The starting design was a 93-residue helical minibinder that laid its second helix across the helices and strands of its target, a bacterial immunity protein 35 domain-containing protein. All structures and effects on binding described here were predicted by computation, and none was measured.

Target sequence: MNKDELRDRLIKEKISRSLYSLDGGLPDEKLCLDRENGYWFIYYSERGIKTGMINFPTENEACQYIYDQINEIIIDKTNNSRKRS

Starting binder: MTPLEFLEEVKRGFKRYVDEKSNGDEQVIRSALFAFTMYDSVKRRVKANISIVTVEDTVRMLRDNLKYIIENTKSEARRRFMEDLLRILEELA

Predicted complex (target, then binder):
Amino acid sequence: MNKDELRDRLIKEKISRSLYSLDGGLPDEKLCLDRENGYWFIYYSERGIKTGMINFPTENEACQYIYDQINEIIIDKTNNSRKRS
Amino acid sequence: MTPLEFLEEVKRGFKRYVDEKSNGDEQVIRSALFAFTMYDSVKRRVKANISIVTVEDTVRMLRDNLKYIIENTKSEARRRFMEDLLRILEELA
């Protein structure tokens, strides 16, 4: 998936926008996706510091990673283990 | 035990902790995202150097990353979360 598809899926699945930034930068307490020097990066941003930097050669791989991380921790386990209906 | 097998034990321990703490709590979820992104960064480095990296090296990498987060976070709740993960790591080491 590309970045626009990732954004649409996160919104459709009602993931809080406070958890991530798909436009990089140094937002406070967010998991970030950005592009630099032909590589795509995932990092955590807090107090103007980037940590946990992971790089990918393609947009698709980076977008899939951040979606899979959010799903593994938040979406799939919460939705599957805490079904209300 | 290989470094990758050790990393799987660490992930299991961290995930158990997150499941116990999490009940849709957004602060816990943010801290978990941070911790697992850090964990994956270490795992990638271990995989890239699998022929020379020991379990002791893997523990050191995880410890150093957790301590860095603890030193640089402004959130007391996140500091405690990461200190708890550090304790779990040291118990497994």

Along helix 2, binder Ile29, Ala32, Leu33 and Phe36 covered a hydrophobic patch formed by target Leu19, Ile70, Ile73 and Ile74, while binder Phe34, Thr37, Ser41 and Arg44 faced the strands. Helix 1 reached target Glu72, and helix 3 rested on target Ile49 and Thr51. Beyond it, binder Thr73, Lys74 and Arg78 met an acidic cluster of target Asp28, Glu29 and Glu46. Each design was made from the best one so far, called the parent sequence, and all edits were to the binder.

## Design 1: K74Q

The loop edit K74Q scored about level with the parent sequence and was not kept. Glutamine gave up the lysine's salt bridge to target Asp28 but stayed against target Arg47 and hydrogen-bonded to it, which may have offset the loss.

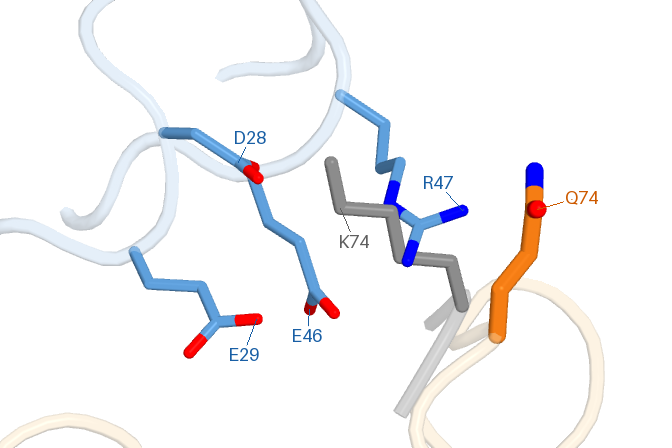
K74Q near target Asp28, Glu29, Glu46 and Arg47, with the old side chain gray, the new one orange and target residues blue. Only one of the repeated predictions is pictured each time, with dashes for its possible hydrogen bonds; the discussion ignores those that don't recur across predictions.

## Design 2: A32I, F34V and D40Y

Combining A32I, F34V and D40Y in helix 2 had a neutral predicted effect, so the parent sequence stood. Binder Ile32 still touched target Ile73, and the smaller Val34 kept target Tyr44 but lost Thr51. Binder Tyr40 traded the aspartate's hydrogen bonds to target Tyr65 and Gln69 for one to Glu72. Gains and losses may have cancelled.

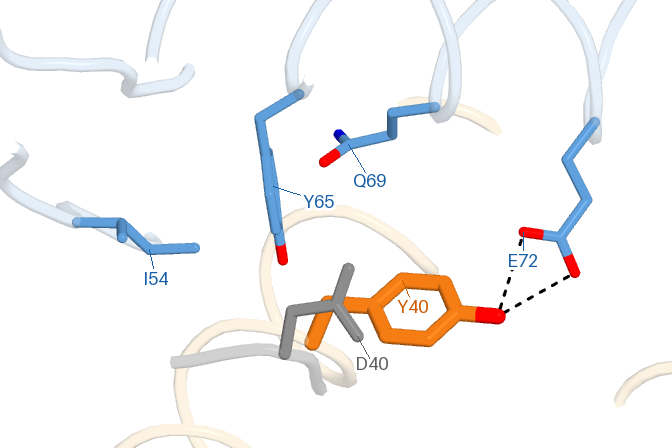
D40Y among target Ile54, Tyr65, Gln69 and Glu72.

## Design 3: N23W

With N23W, in the loop before helix 2, the design was predicted to bind about as well as before, and the edit was dropped. The asparagine had no stable partner, whereas tryptophan lay against target Lys77 and Thr78. This extra contact at the rim apparently added little.

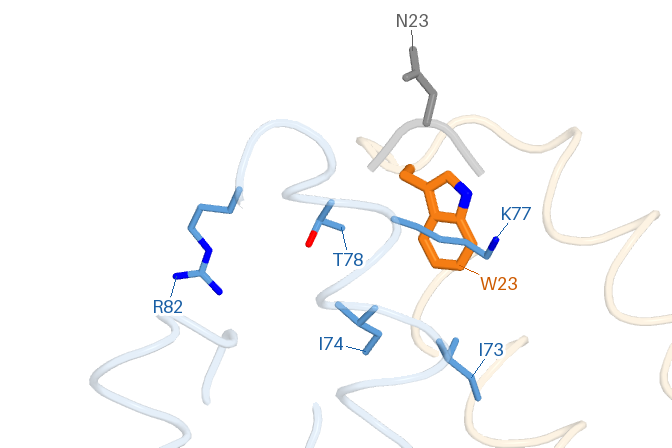
N23W beside target Ile73, Ile74, Lys77, Thr78 and Arg82.

## Design 4: F36Y

F36Y left the modelled interface no better or worse and was set aside. The ring on helix 2 remained against target Ile73 and now also touched Glu72, suggesting room for a hydroxyl but no particular need for one.

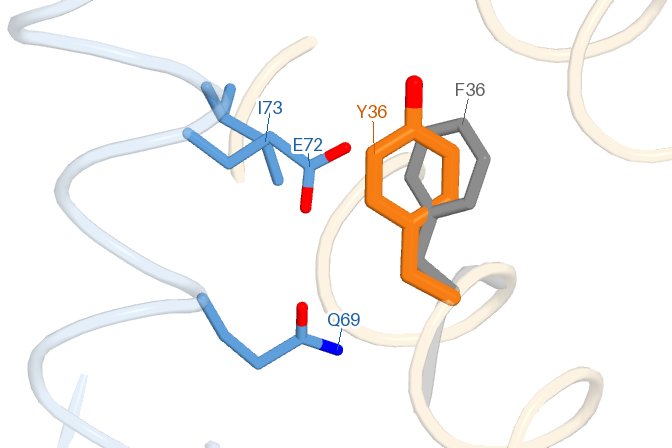
F36Y with target Gln69, Glu72 and Ile73.

## Design 5: E26N, S41W and Y68S

E26N, S41W and Y68S together scored much like the parent sequence, which was retained. At the start of helix 2, Asn26 lost the glutamate's hydrogen bonds to target Ser16 and Ser18. Binder Trp41 stayed on target Gly52 and Ile54 without the serine's bond to the Met53 backbone, and Ser68 in helix 3 let go of target Ile49 and Thr51. The contacts do not explain why these losses cost so little.

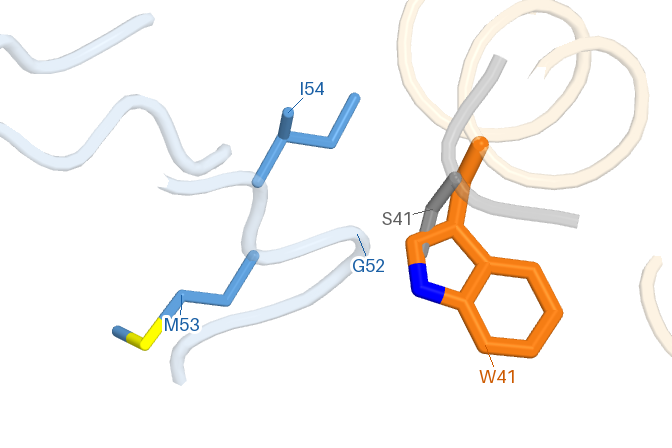
S41W over target Gly52, Met53 and Ile54.

## Design 6: K11R

The predicted effect of K11R in helix 1 was negligible, and lysine stayed. Both side chains formed a salt bridge with target Glu72, so either positive group seemed to serve.

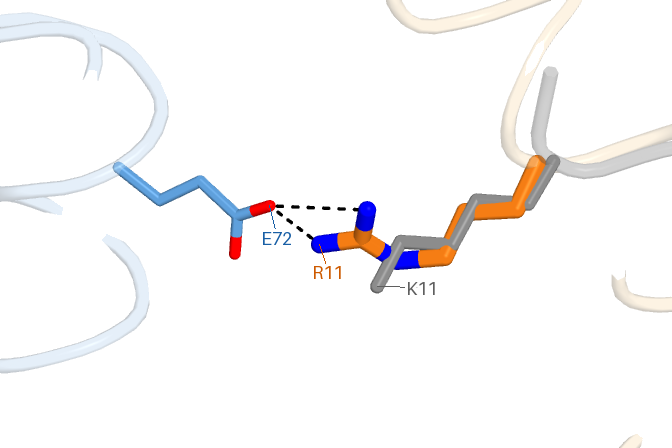
K11R opposite target Glu72.

## Design 7: R30K, L33R and D40E

The design carrying R30K, L33R and D40E, all in helix 2, was predicted to bind far worse and was rejected. It could not be placed reliably on the target, so only the old contacts offer clues. Binder Arg30 had engaged target Ser18 and Leu19, and binder Asp40 had bonded to target Tyr65 and Gln69. Binder Leu33 had nestled among target Leu19, Gln69, Ile70 and Ile73. Burying a charge in that largely nonpolar site is the likeliest cause, although L33R was never tested alone.

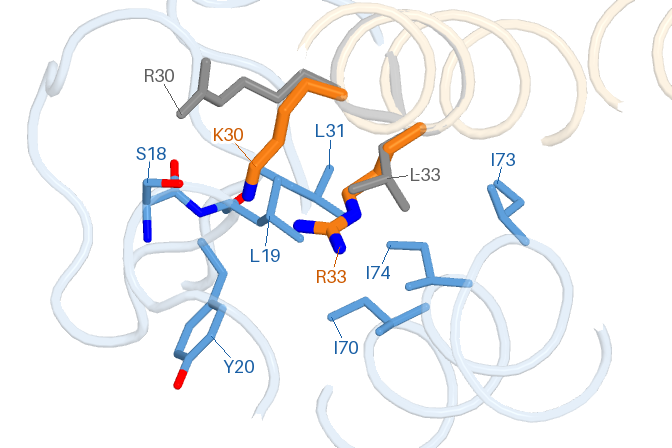
L33R and R30K superimposed on the parent sequence's pose, near target Ser18, Leu19, Ile70 and Ile73.

## Design 8: E26D and I29Y

Pairing E26D with I29Y made no appreciable difference to predicted binding, and neither was carried forward. The shorter Asp26 only grazed target Ser16, Ser18 and Leu19, where glutamate had bonded to the serines. A turn along helix 2, Tyr29 kept the isoleucine's contact with target Ile74 but not with Leu19. This end of the helix appeared tolerant.

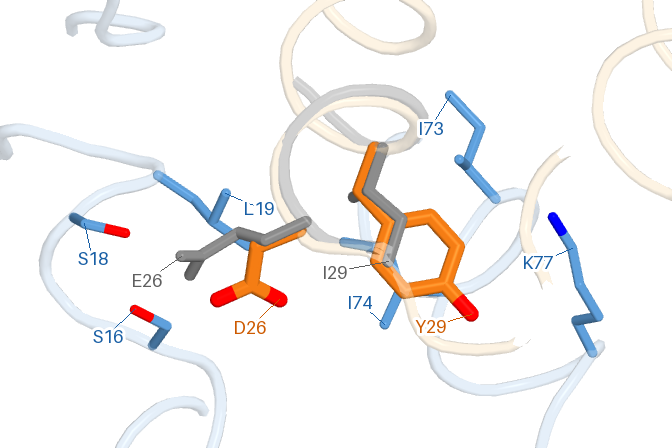
E26D and I29Y near target Ser16, Ser18, Leu19 and Ile74.

## Design 9: S41Q and K74Q

S41Q with K74Q scored on a par with the parent sequence and did not replace it. Binder Gln41 touched target Gly52 but lost Ile54 and the bond to the Met53 backbone. Binder Gln74 again lay against target Arg47 with no bridge to Asp28. Neither lost polar link seemed essential.

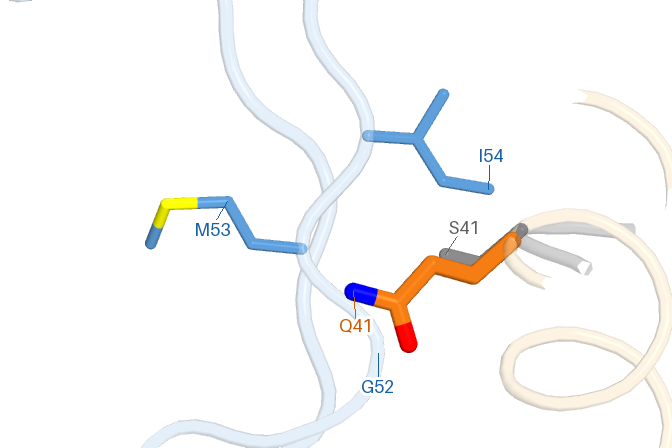
S41Q next to target Gly52, Met53 and Ile54.

## Design 10: E26Y

E26Y was also neutral in its predicted effect, and glutamate remained. Tyrosine leaned on target Ser16 in place of hydrogen-bonding to Ser16 and Ser18. Along with the asparagine and aspartate variants, this suggested that those bonds contributed little.

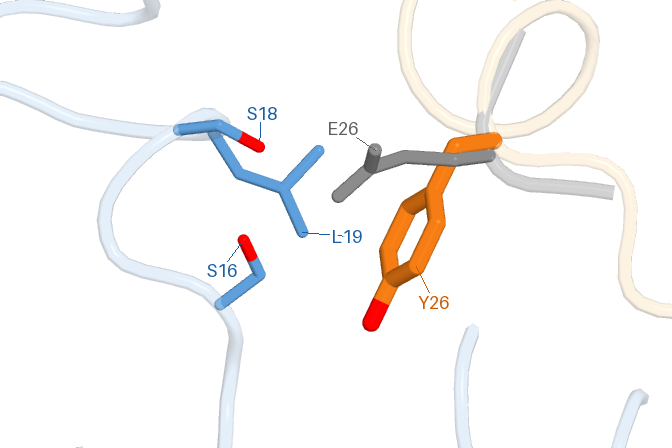
E26Y alongside target Ser16, Ser18 and Leu19.

## Design 11: L33Y, F34L and N72E

With L33Y, F34L and N72E, the modelled interface deteriorated, and the edits were discarded. The binder's placement was too uncertain to assign new contacts. Tyrosine may have been too bulky or polar for the site that binder Leu33 had filled. However, binder Phe34 had covered target Tyr44 and Thr51, and binder Asn72 had touched target Ile49, so those edits could share the blame.

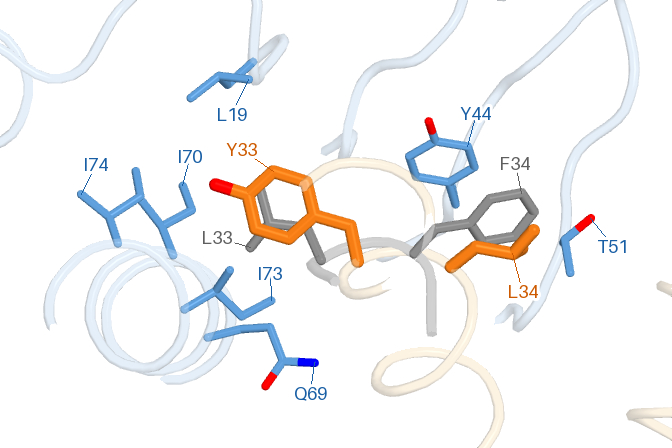
L33Y and F34L with target Leu19, Tyr44, Thr51, Ile70 and Ile73.

## Design 12: T73A

T73A, in the loop after helix 3, scored above the parent sequence and took its place. Threonine had hydrogen-bonded to target Glu46, whereas alanine merely brushed target Arg47. The neighbours changed too: binder Lys74 gained a salt bridge to target Glu29 and contact with Glu46, while binder Arg78 lost target Tyr44 and its close packing against Glu29 but kept its salt bridges. The smaller side chain probably helped indirectly, letting the loop settle differently against the acidic cluster.

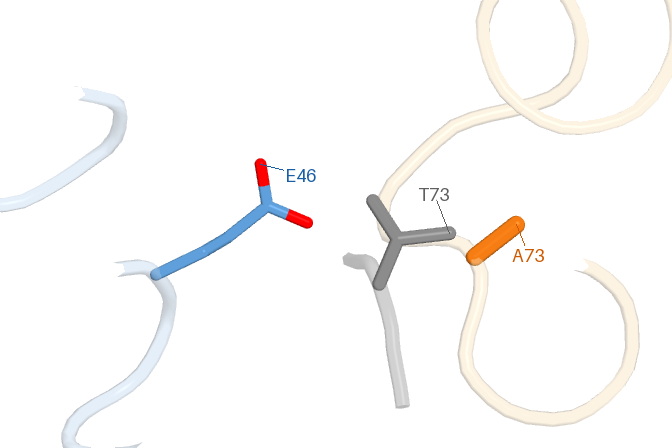
T73A beside target Glu46.

## Design 13: S22L and R30K

Adding S22L and R30K had a positive predicted effect, and both joined T73A in the parent sequence. In the loop before helix 2, Leu22 reached target Lys77, where serine had made no lasting contact. Binder Lys30 lost the arginine's hydrogen bond to target Ser18 but lay along Ser18, Leu19 and Glu29, with its backbone still bonded to target Tyr44. Binder Lys15 also gained a salt bridge to target Asp76. Either edit could be responsible, but the result made R30K a less likely culprit in design 7.

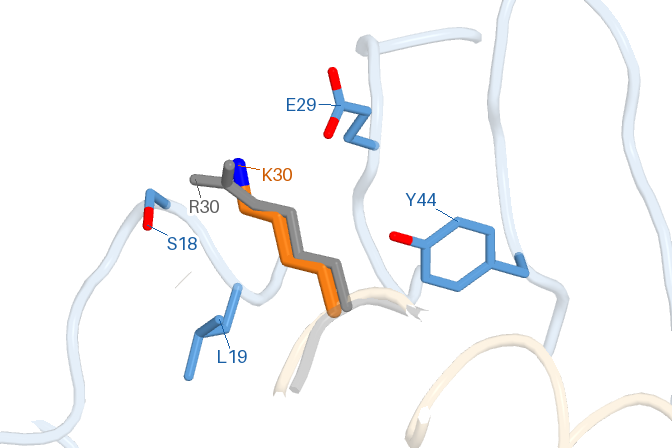
R30K among target Ser18, Leu19, Glu29 and Tyr44.

## Design 14: I69L and R78K

I69L and R78K gave a design that was predicted to bind worse, so neither was kept. In helix 3, Leu69 lost the isoleucine's contact with target Thr51, and neighbouring binder Tyr68 came away from target Ile49. In helix 4, Lys78 preserved the salt bridges to target Glu29 and Glu46. That points toward looser helix 3 packing, though lysine may also pair with these carboxylates less well than arginine's broad guanidinium group.

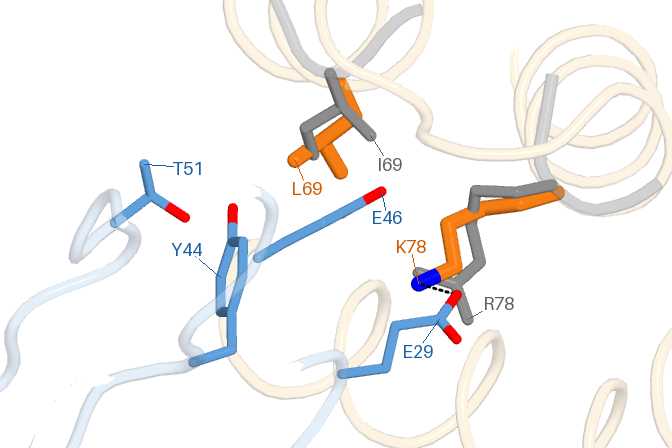
R78K and I69L near target Glu29, Tyr44, Glu46 and Thr51.

## Design 15: E20W

E20W in helix 1 scored about the same as the parent sequence and was left out. Neither side chain held a consistent contact with the target. Elsewhere, binder Lys15 lost target Asp76 and binder Leu33 lost target Leu19, with no evident cost.

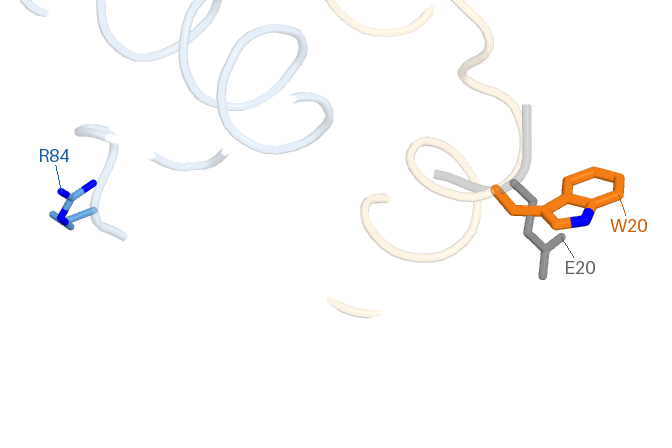
E20W with target Arg84.

## Design 16: F34S, Y68F and K74S

With F34S, Y68F and K74S, the modelled interface improved greatly, and all three were kept. Binder Ser34 retained target Tyr44 but released Thr51, which binder Phe68 now covered along with target Ile49. Binder Ser74 replaced the lysine's salt bridges to target Asp28 and Glu29 with hydrogen bonds to Glu29 and Glu46, and its backbone also bonded to Glu46. In helix 1, Lys15 took over from Lys11 as the partner of target Glu72.

A short hydroxyl side chain may fit the acidic cluster more snugly than a flexible lysine. Removing the charge alone seems insufficient, since K74Q had been neutral, albeit in an earlier parent sequence. Repacking around target Thr51 may matter as much, and the three edits were not separated.

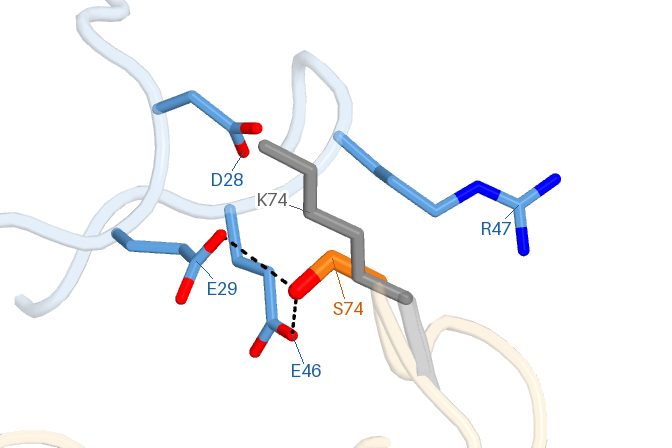
K74S among target Asp28, Glu29, Glu46 and Arg47.

## The final design and what the target favors

Design 16 was the best overall and was predicted to bind far better than the start. It carried S22L, R30K, F34S, Y68F, T73A and K74S.

Final binder: MTPLEFLEEVKRGFKRYVDEKLNGDEQVIKSALSAFTMYDSVKRRVKANISIVTVEDTVRMLRDNLKFIIENASSEARRRFMEDLLRILEELA

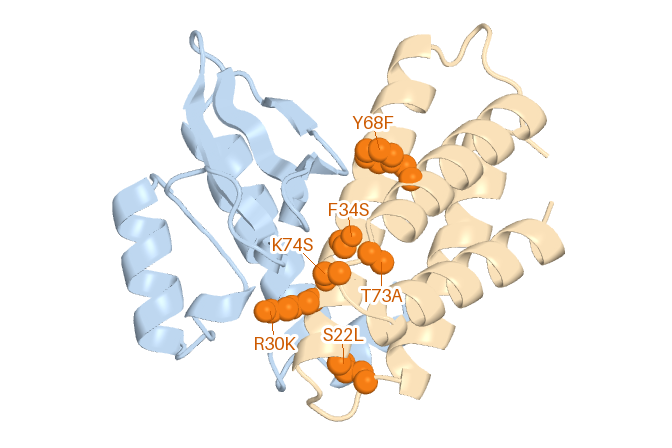
The final complex, with the target pale blue, the binder pale orange and side chains that differ from the start as orange spheres.

The predictions favor a binder helix with leucine at position 33, flanked by nonpolar residues at 29 and 32, over target Leu19, Ile70, Ile73 and Ile74. Binder Thr37, Asp40, Ser41 and Arg44 extend that face toward target Gly52, Ile54 and Tyr65. Target Ile49 and Thr51 appear to want hydrophobic cover, supplied by binder Phe68 and Ile69. At target Glu29 and Glu46, the favored arrangement is a binder loop with alanine at 73 and serine at 74, backed by Arg78. Binder Leu22, Lys30 and Ser34 belong to the favored combination too, though of all the retained edits only T73A was shown to help on its own.

The predictions offer little reward for tryptophans at binder positions 20 and 23 or for varying positions 11, 26 and 41. With the caution that the evidence comes from combined edits, they argue against a charged or bulky polar residue at binder position 33, and against replacing binder Ile69 and Arg78 together, even with close chemical relatives.